# Editing an antibody Fv against a DUF493 protein

The target, a DUF493 domain-containing protein from Spirochaetaceae (possibly one domain of it): MKQELQFPLIYDLRVIYGGVATEGISKITRLLKDLSIECCNEVIKPGGKPNLSRLAFSITLISKEQMDSLYSNLNSVPGIKWAT

The starting Fv, with its heavy chain (HC) and light chain (LC) each numbered sequentially: VH: DVQLQESGPSLVKPSQTLSLTCSVTGDSIIFHVNSWIRKFPGNRLEYMGYVWGGESIDYNPSLKSRISITRDTSKNQYYLDLNSVTTEDTATYYCANDLGEYWGQGTLVTVSA VL: DIVLTQSPATLSVTPGNSVSLSCRASQSIDEKLHWYQQKSHESPRLLIKYATQSLSGIPSRFSGSGSGTDFTLSINSVETEDFGMYFCQQNFDTDITFGGGTKLEIK

All structures and effects on binding described here were computed, not measured.

## CDR-H2 and the CDR3 loops

The first candidate carried HC G53→E, and the predicted consequence was weakened binding. This CDR-H2 glycine had only grazed target N75, and with glutamate the complex could not be modelled reliably. The site may have lacked room for a side chain, or the loop may have needed glycine's flexibility. The starting design remained the parent, the best design so far.

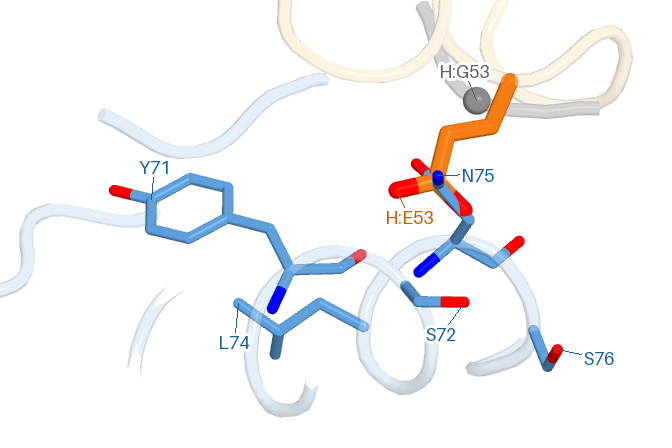
HC G53→E, laid onto the parent's pose near target Y71, L74 and N75, with the old side chain gray, the new one orange and target residues blue. Dashes in these pictures mark polar contacts in a single prediction; the discussion ignores those that don't recur across predictions.

LC T94→V, in CDR-L3, was predicted to stabilize the complex. Both residues packed against target K81, and HC W52 gained a hydrogen bond to the backbone of target A83. Valine has a methyl where threonine has a hydroxyl, which plausibly suited the hydrocarbon stretch of the lysine. This candidate became the parent.

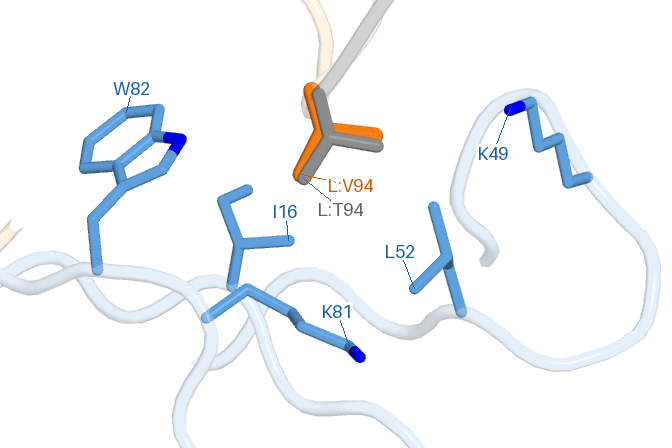
LC T94→V with target L52, K81 and W82.

Following HC Y102→F and LC N91→I, the Fv was expected to bind more tightly. In CDR-H3, the tyrosine had brushed target M1 and Q3, whereas phenylalanine settled against M1, a natural partner for a nonpolar ring. LC position 91, in CDR-L3, stayed at the fringe of target W82. HC G26 and D27 picked up contacts with target Q3, while LC E31 lost its salt bridge to target R14. Both edits were carried forward, their separate contributions unknown.

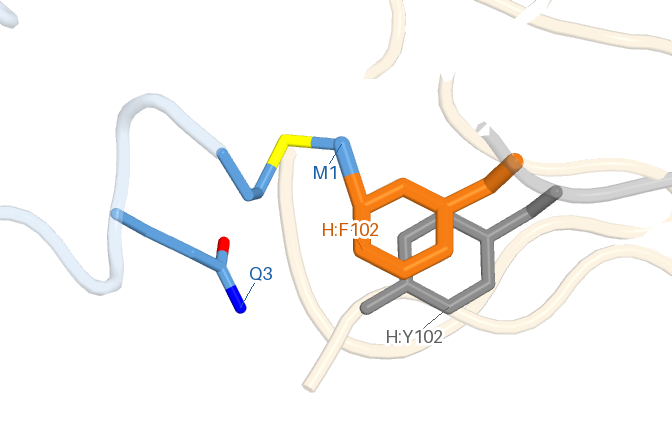
HC Y102→F with target M1 and Q3.

## CDR-H1 and the target's N-terminus

The next candidate combined HC F31→H, H32→Y and S56→N with LC E31→D, which together were predicted to make binding stronger. In CDR-H1, histidine kept the phenylalanine's packing on target D68 and Y71 and its backbone hydrogen bond to target K2, while the polar ring added a hydrogen bond to target S72. HC Y32 lay against target K2, where the old histidine had found no steady partner.

In CDR-H2, HC N56 kept the serine's hydrogen bond to the backbone of target I80 but gave up its contacts with K81. LC D31, in CDR-L1, came just within reach of target R14. The CDR-H1 gains offered a plausible explanation, though no edit was isolated. All four entered the parent.

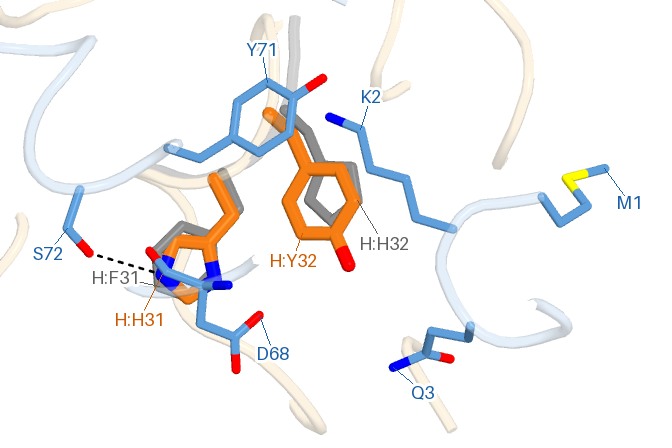
HC F31→H and H32→Y with target K2, D68, Y71 and S72.

HC Y32→R gave a worse predicted binder. The tyrosine's packing on target K2 gave way to a faint contact with M1. HC H31 also lost its bond to target K2, and HC D27 its salt bridge to target K64. A flat, neutral ring probably supported the lysine better than another flexible, positive side chain could. Tyrosine stayed.

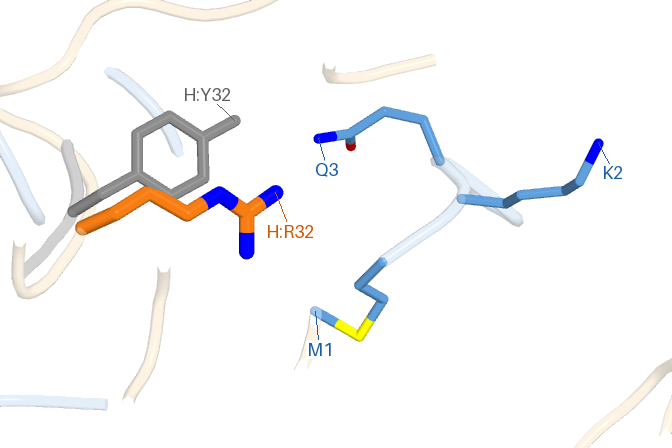
HC Y32→R with target M1, K2 and Q3.

## Around target K81 and W82

With HC Y50→R, G53→S, D98→S and E101→T, predicted affinity sank far below the parent's, and no dependable pose emerged. In the parent, HC Y50 of CDR-H2 had packed on target K81 and W82 and hydrogen-bonded to the K81 backbone, while the backbone of HC G53 bonded to target N75. In CDR-H3, HC D98 had formed a salt bridge with target K2, and HC E101 had rested on target M1. With so much disturbed, no single edit could be blamed, and none was kept.

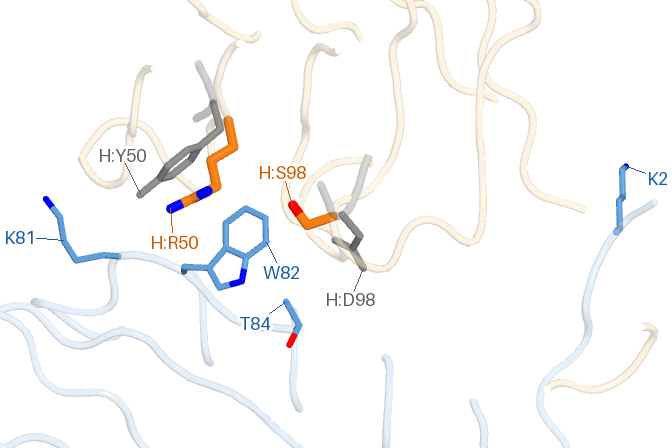
HC Y50→R and D98→S with target K2, K81, W82 and T84.

The computed consequence of pairing HC Y50→R with HC F102→N was greatly weakened binding. Again the Fv could not be placed with confidence. The edits removed the rings that had met target K81 and W82 at one site and M1 at the other. Arginine at HC 50, common to this candidate and the previous one, was a reasonable suspect because it would bring positive charge near target K81, but it was never tested alone. The parent stood.

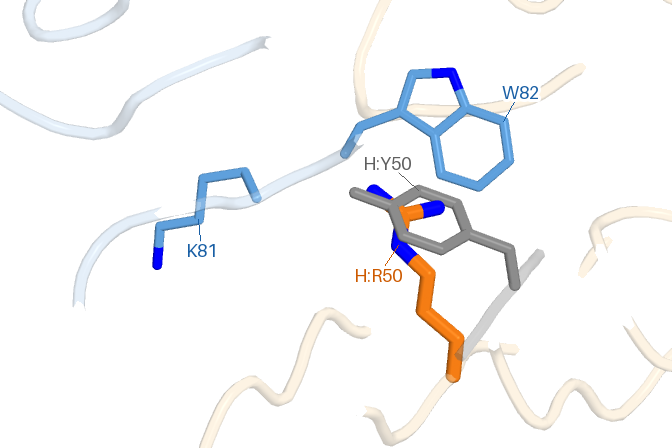
HC Y50→R with target K81 and W82.

## CDR-L3 and the target's G48 loop

LC D93→Y was predicted to destabilize the complex. Tyrosine retained the aspartate's hydrogen bond to the backbone of target G48 and traded packing on target L52 for G48 and K49. Elsewhere, HC E101 lost contact with target M1. The contacts did not clearly explain the result, although removing an acid near target K49 may have mattered. The edit was dropped.

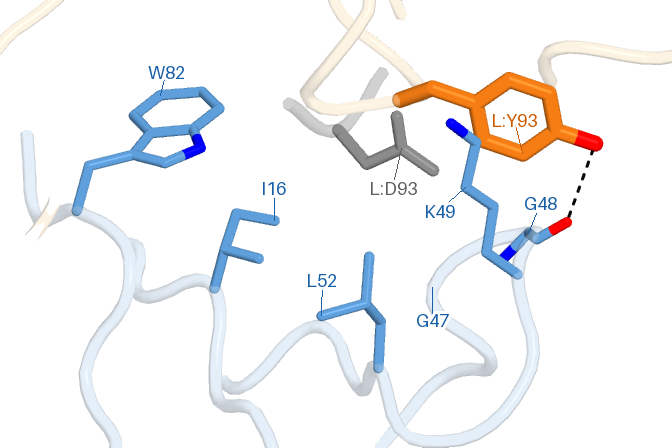
LC D93→Y with target G48, K49 and L52.

## CDR-H1 beside target W82

Following HC V33→W, the Fv was expected to bind far less tightly. Valine had packed on target W82, and with tryptophan the modelling found no convincing arrangement of the complex. The large indole probably overfilled a space that a small branched side chain had fitted. Valine was retained.

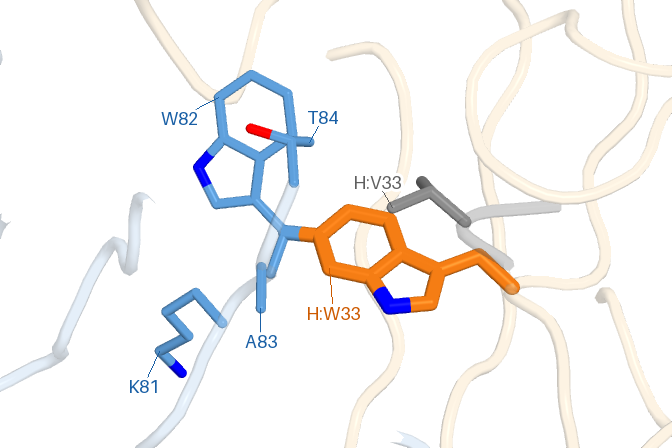
HC V33→W with target K81, W82, A83 and T84.

## CDR-L1 and the target's arginines

LC K32→E was predicted to make binding stronger. The lysine had sat close to target R14 and R54, two positive residues on the target's strands, and glutamate formed salt bridges with both. LC D31 also gained a bridge to target R14, LC Q53 a hydrogen bond to target D12, and HC L99 packing on target T84, although LC D93 lost its G48 bond and L52 contact. Turning repulsion into attraction was the likely cause of the gain, and this candidate became the parent.

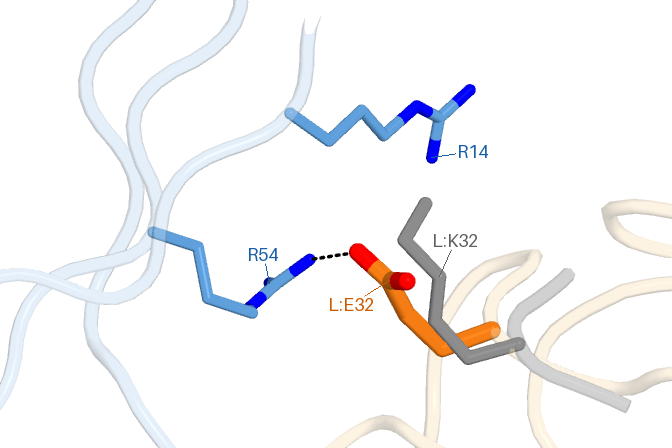
LC K32→E with target R14 and R54.

## Polar contacts across both chains

HC Y50→F and D98→H, together with LC D31→Y and D95→T, gave a much worse predicted binder. Phenylalanine still packed on target W82 but had no hydroxyl to bond with the K81 backbone. The other edits each cost a salt bridge. HC H98 left target K2 for W82 and T84, LC Y31 lost touch with target R14, and LC T95, in CDR-L3, held target K49 by only a hydrogen bond. CDR-H1 also let go of target K2 and S72. New LC contacts with target K45 and R54 apparently did not compensate, and the set was discarded.

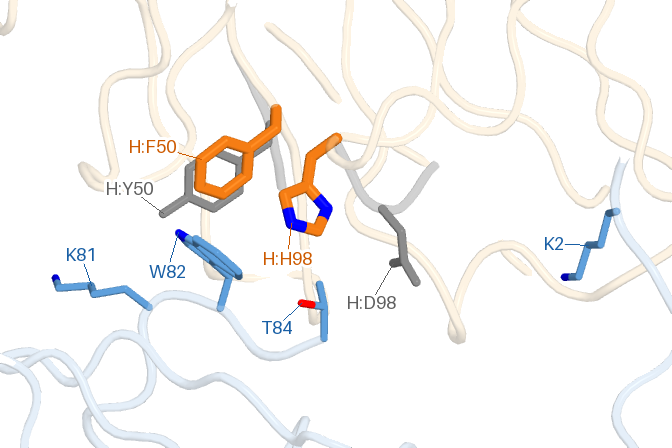
HC Y50→F and D98→H with target K2, K81, W82 and T84.

With HC D27→E, predicted affinity stayed about level with the parent's. Either acid at this CDR-H1 position bridged to target K64 while lying near the like-charged target D68. Glutamate lost a hydrogen bond to target Q3 at little apparent cost, suggesting that the site tolerated either length. The parent kept aspartate.

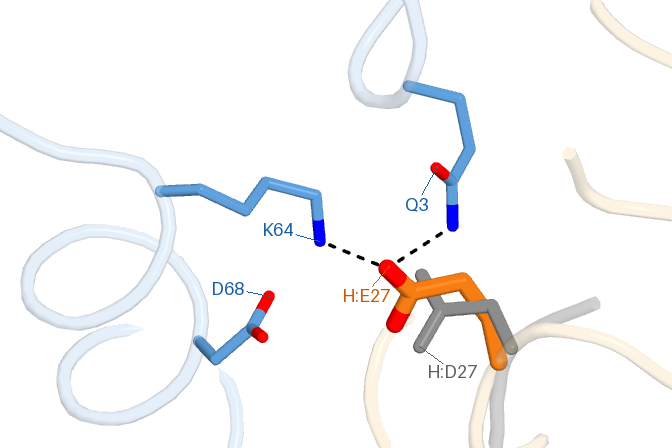
HC D27→E with target Q3, K64 and D68.

The predicted consequence of HC Y32→Q, V33→T and E101→D with LC D93→Q was weakened binding. HC Q32 lost the ring's packing on target K2, and the more polar HC T33 only skimmed target W82 and A83. HC E101 had hydrogen-bonded to the backbone of target M1 and K2, but the shorter aspartate merely brushed Q3. LC Q93 still touched target K49 and bonded to its backbone, though without the salt bridge the aspartate had made in this parent. Any of these losses could have contributed, and no edit was kept.

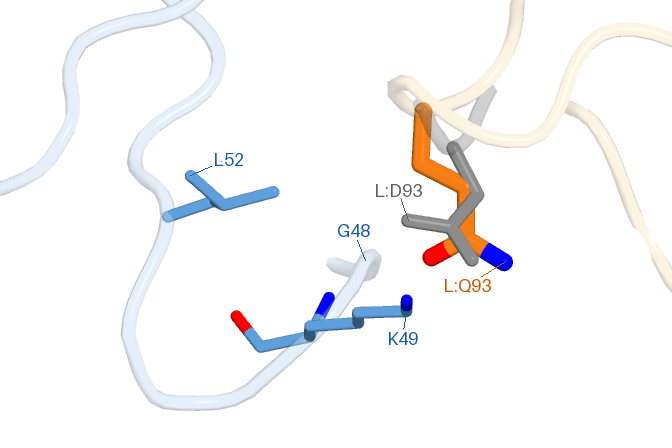
LC D93→Q with target G48, K49 and L52.

HC D58→Y and E101→R together were predicted to destabilize the complex. Neither residue at HC 58, in CDR-H2, made steady contact with the target. Arginine at HC 101 gave up the bonds to target M1 and K2 for glancing contacts with Q3, L5, Y11 and M67. HC H31, Y32 and D98 all lost target K2 as well. The charge reversal therefore seemed the likelier cause, though it was not isolated. The parent was unchanged.

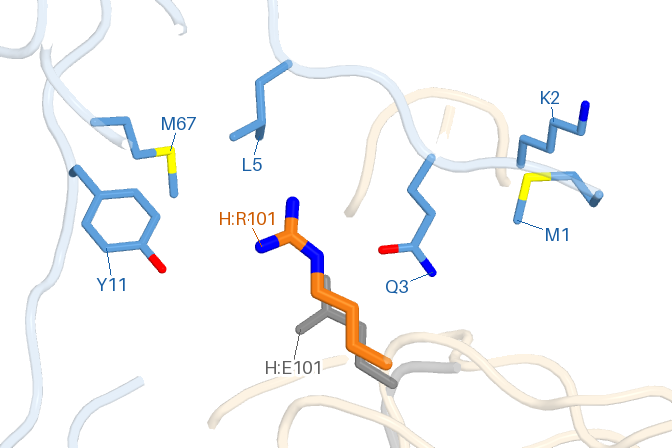
HC E101→R with target M1, K2, Q3, L5, Y11 and M67.

## The aromatic contacts

Following HC W52→L, the Fv was expected to bind less tightly. This CDR-H2 tryptophan had spanned target Y71, L74, N75, I80, K81, W82 and A83, where a helix met a strand. Leucine reached only N75, and HC V33 lost its packing on target W82. Hydrophobicity alone seemed insufficient without the breadth of the indole, and tryptophan stayed.

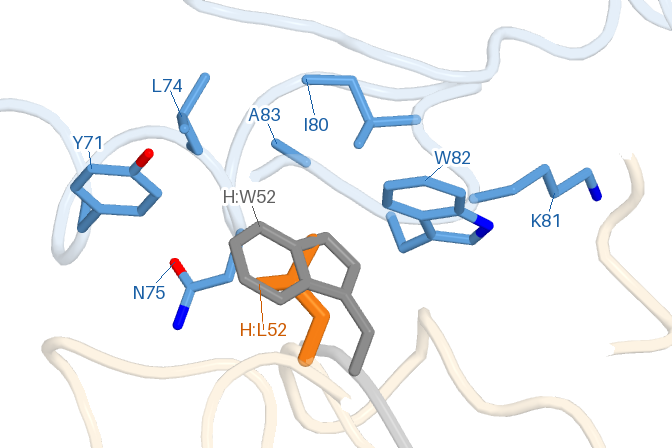
HC W52→L with target Y71, L74, N75, I80, K81, W82 and A83.

HC H31→Y and E101→Q, with LC F92→Y and I96→L, were predicted to make binding much weaker. HC Y31 packed on target D68, Y71 and S72 but lacked the histidine's hydrogen bond to S72. The neutral HC Q101 lost the hold on target M1 and K2. In CDR-L3, LC Y92 kept the packing on target G47, G48 and R54 and added a bond to the G48 backbone, while LC L96 met target W82 as isoleucine had. The losses pointed toward the HC edits without fully explaining so large a drop. None was adopted.

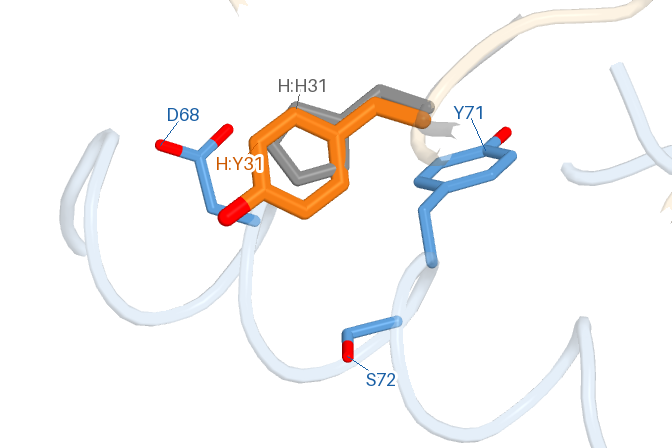
HC H31→Y with target D68, Y71 and S72.

## What the target wants from a binder

The best design was the parent established by LC K32→E: VH: DVQLQESGPSLVKPSQTLSLTCSVTGDSIIHYVNSWIRKFPGNRLEYMGYVWGGENIDYNPSLKSRISITRDTSKNQYYLDLNSVTTEDTATYYCANDLGEFWGQGTLVTVSA VL: DIVLTQSPATLSVTPGNSVSLSCRASQSIDDELHWYQQKSHESPRLLIKYATQSLSGIPSRFSGSGSGTDFTLSINSVETEDFGMYFCQQIFDVDITFGGGTKLEIK

It carried HC F31→H, H32→Y, S56→N and Y102→F, and LC E31→D, K32→E, N91→I and T94→V. Its interface was modelled with confidence, and its predicted binding was far better than that of the starting Fv.

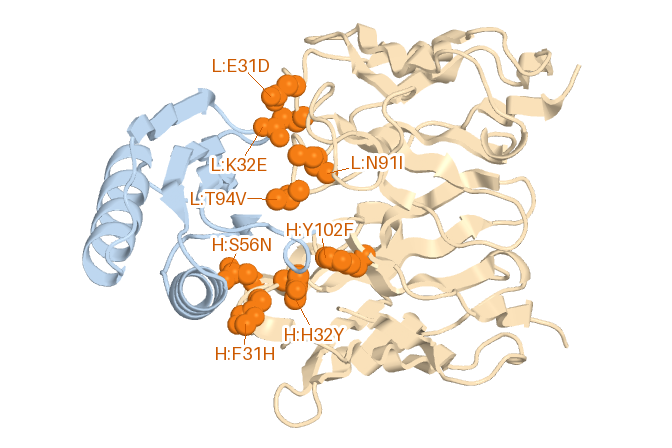
The final complex, with the target pale blue, the binder pale orange and side chains that differ from the start as orange spheres.

Around target W82, the predictions favored a fitted, largely nonpolar core: a broad tryptophan at HC 52, small valines at HC 33 and LC 94, and glycine at HC 53. Tyrosine at HC 50 supplied both packing and a backbone hydrogen bond. Enlarging HC 33, shrinking HC 52 or putting glutamate at HC 53 each lowered predicted binding.

Facing target R14, K45, K49 and R54, the predictions favored LC acids, most clearly glutamate at 32, supported by aspartates at 30, 31, 93 and 95. At the target's N-terminus they favored tyrosine at HC 32 and, on evidence from combined edits only, phenylalanine at HC 102, aspartate at HC 98 and glutamate at HC 101. Histidine at HC 31 reached target S72 in the best design, and either acid served at HC 27. The predictions argued against placing positive charge beside target K2, R14 or R54, and against removing the acids that paired with them.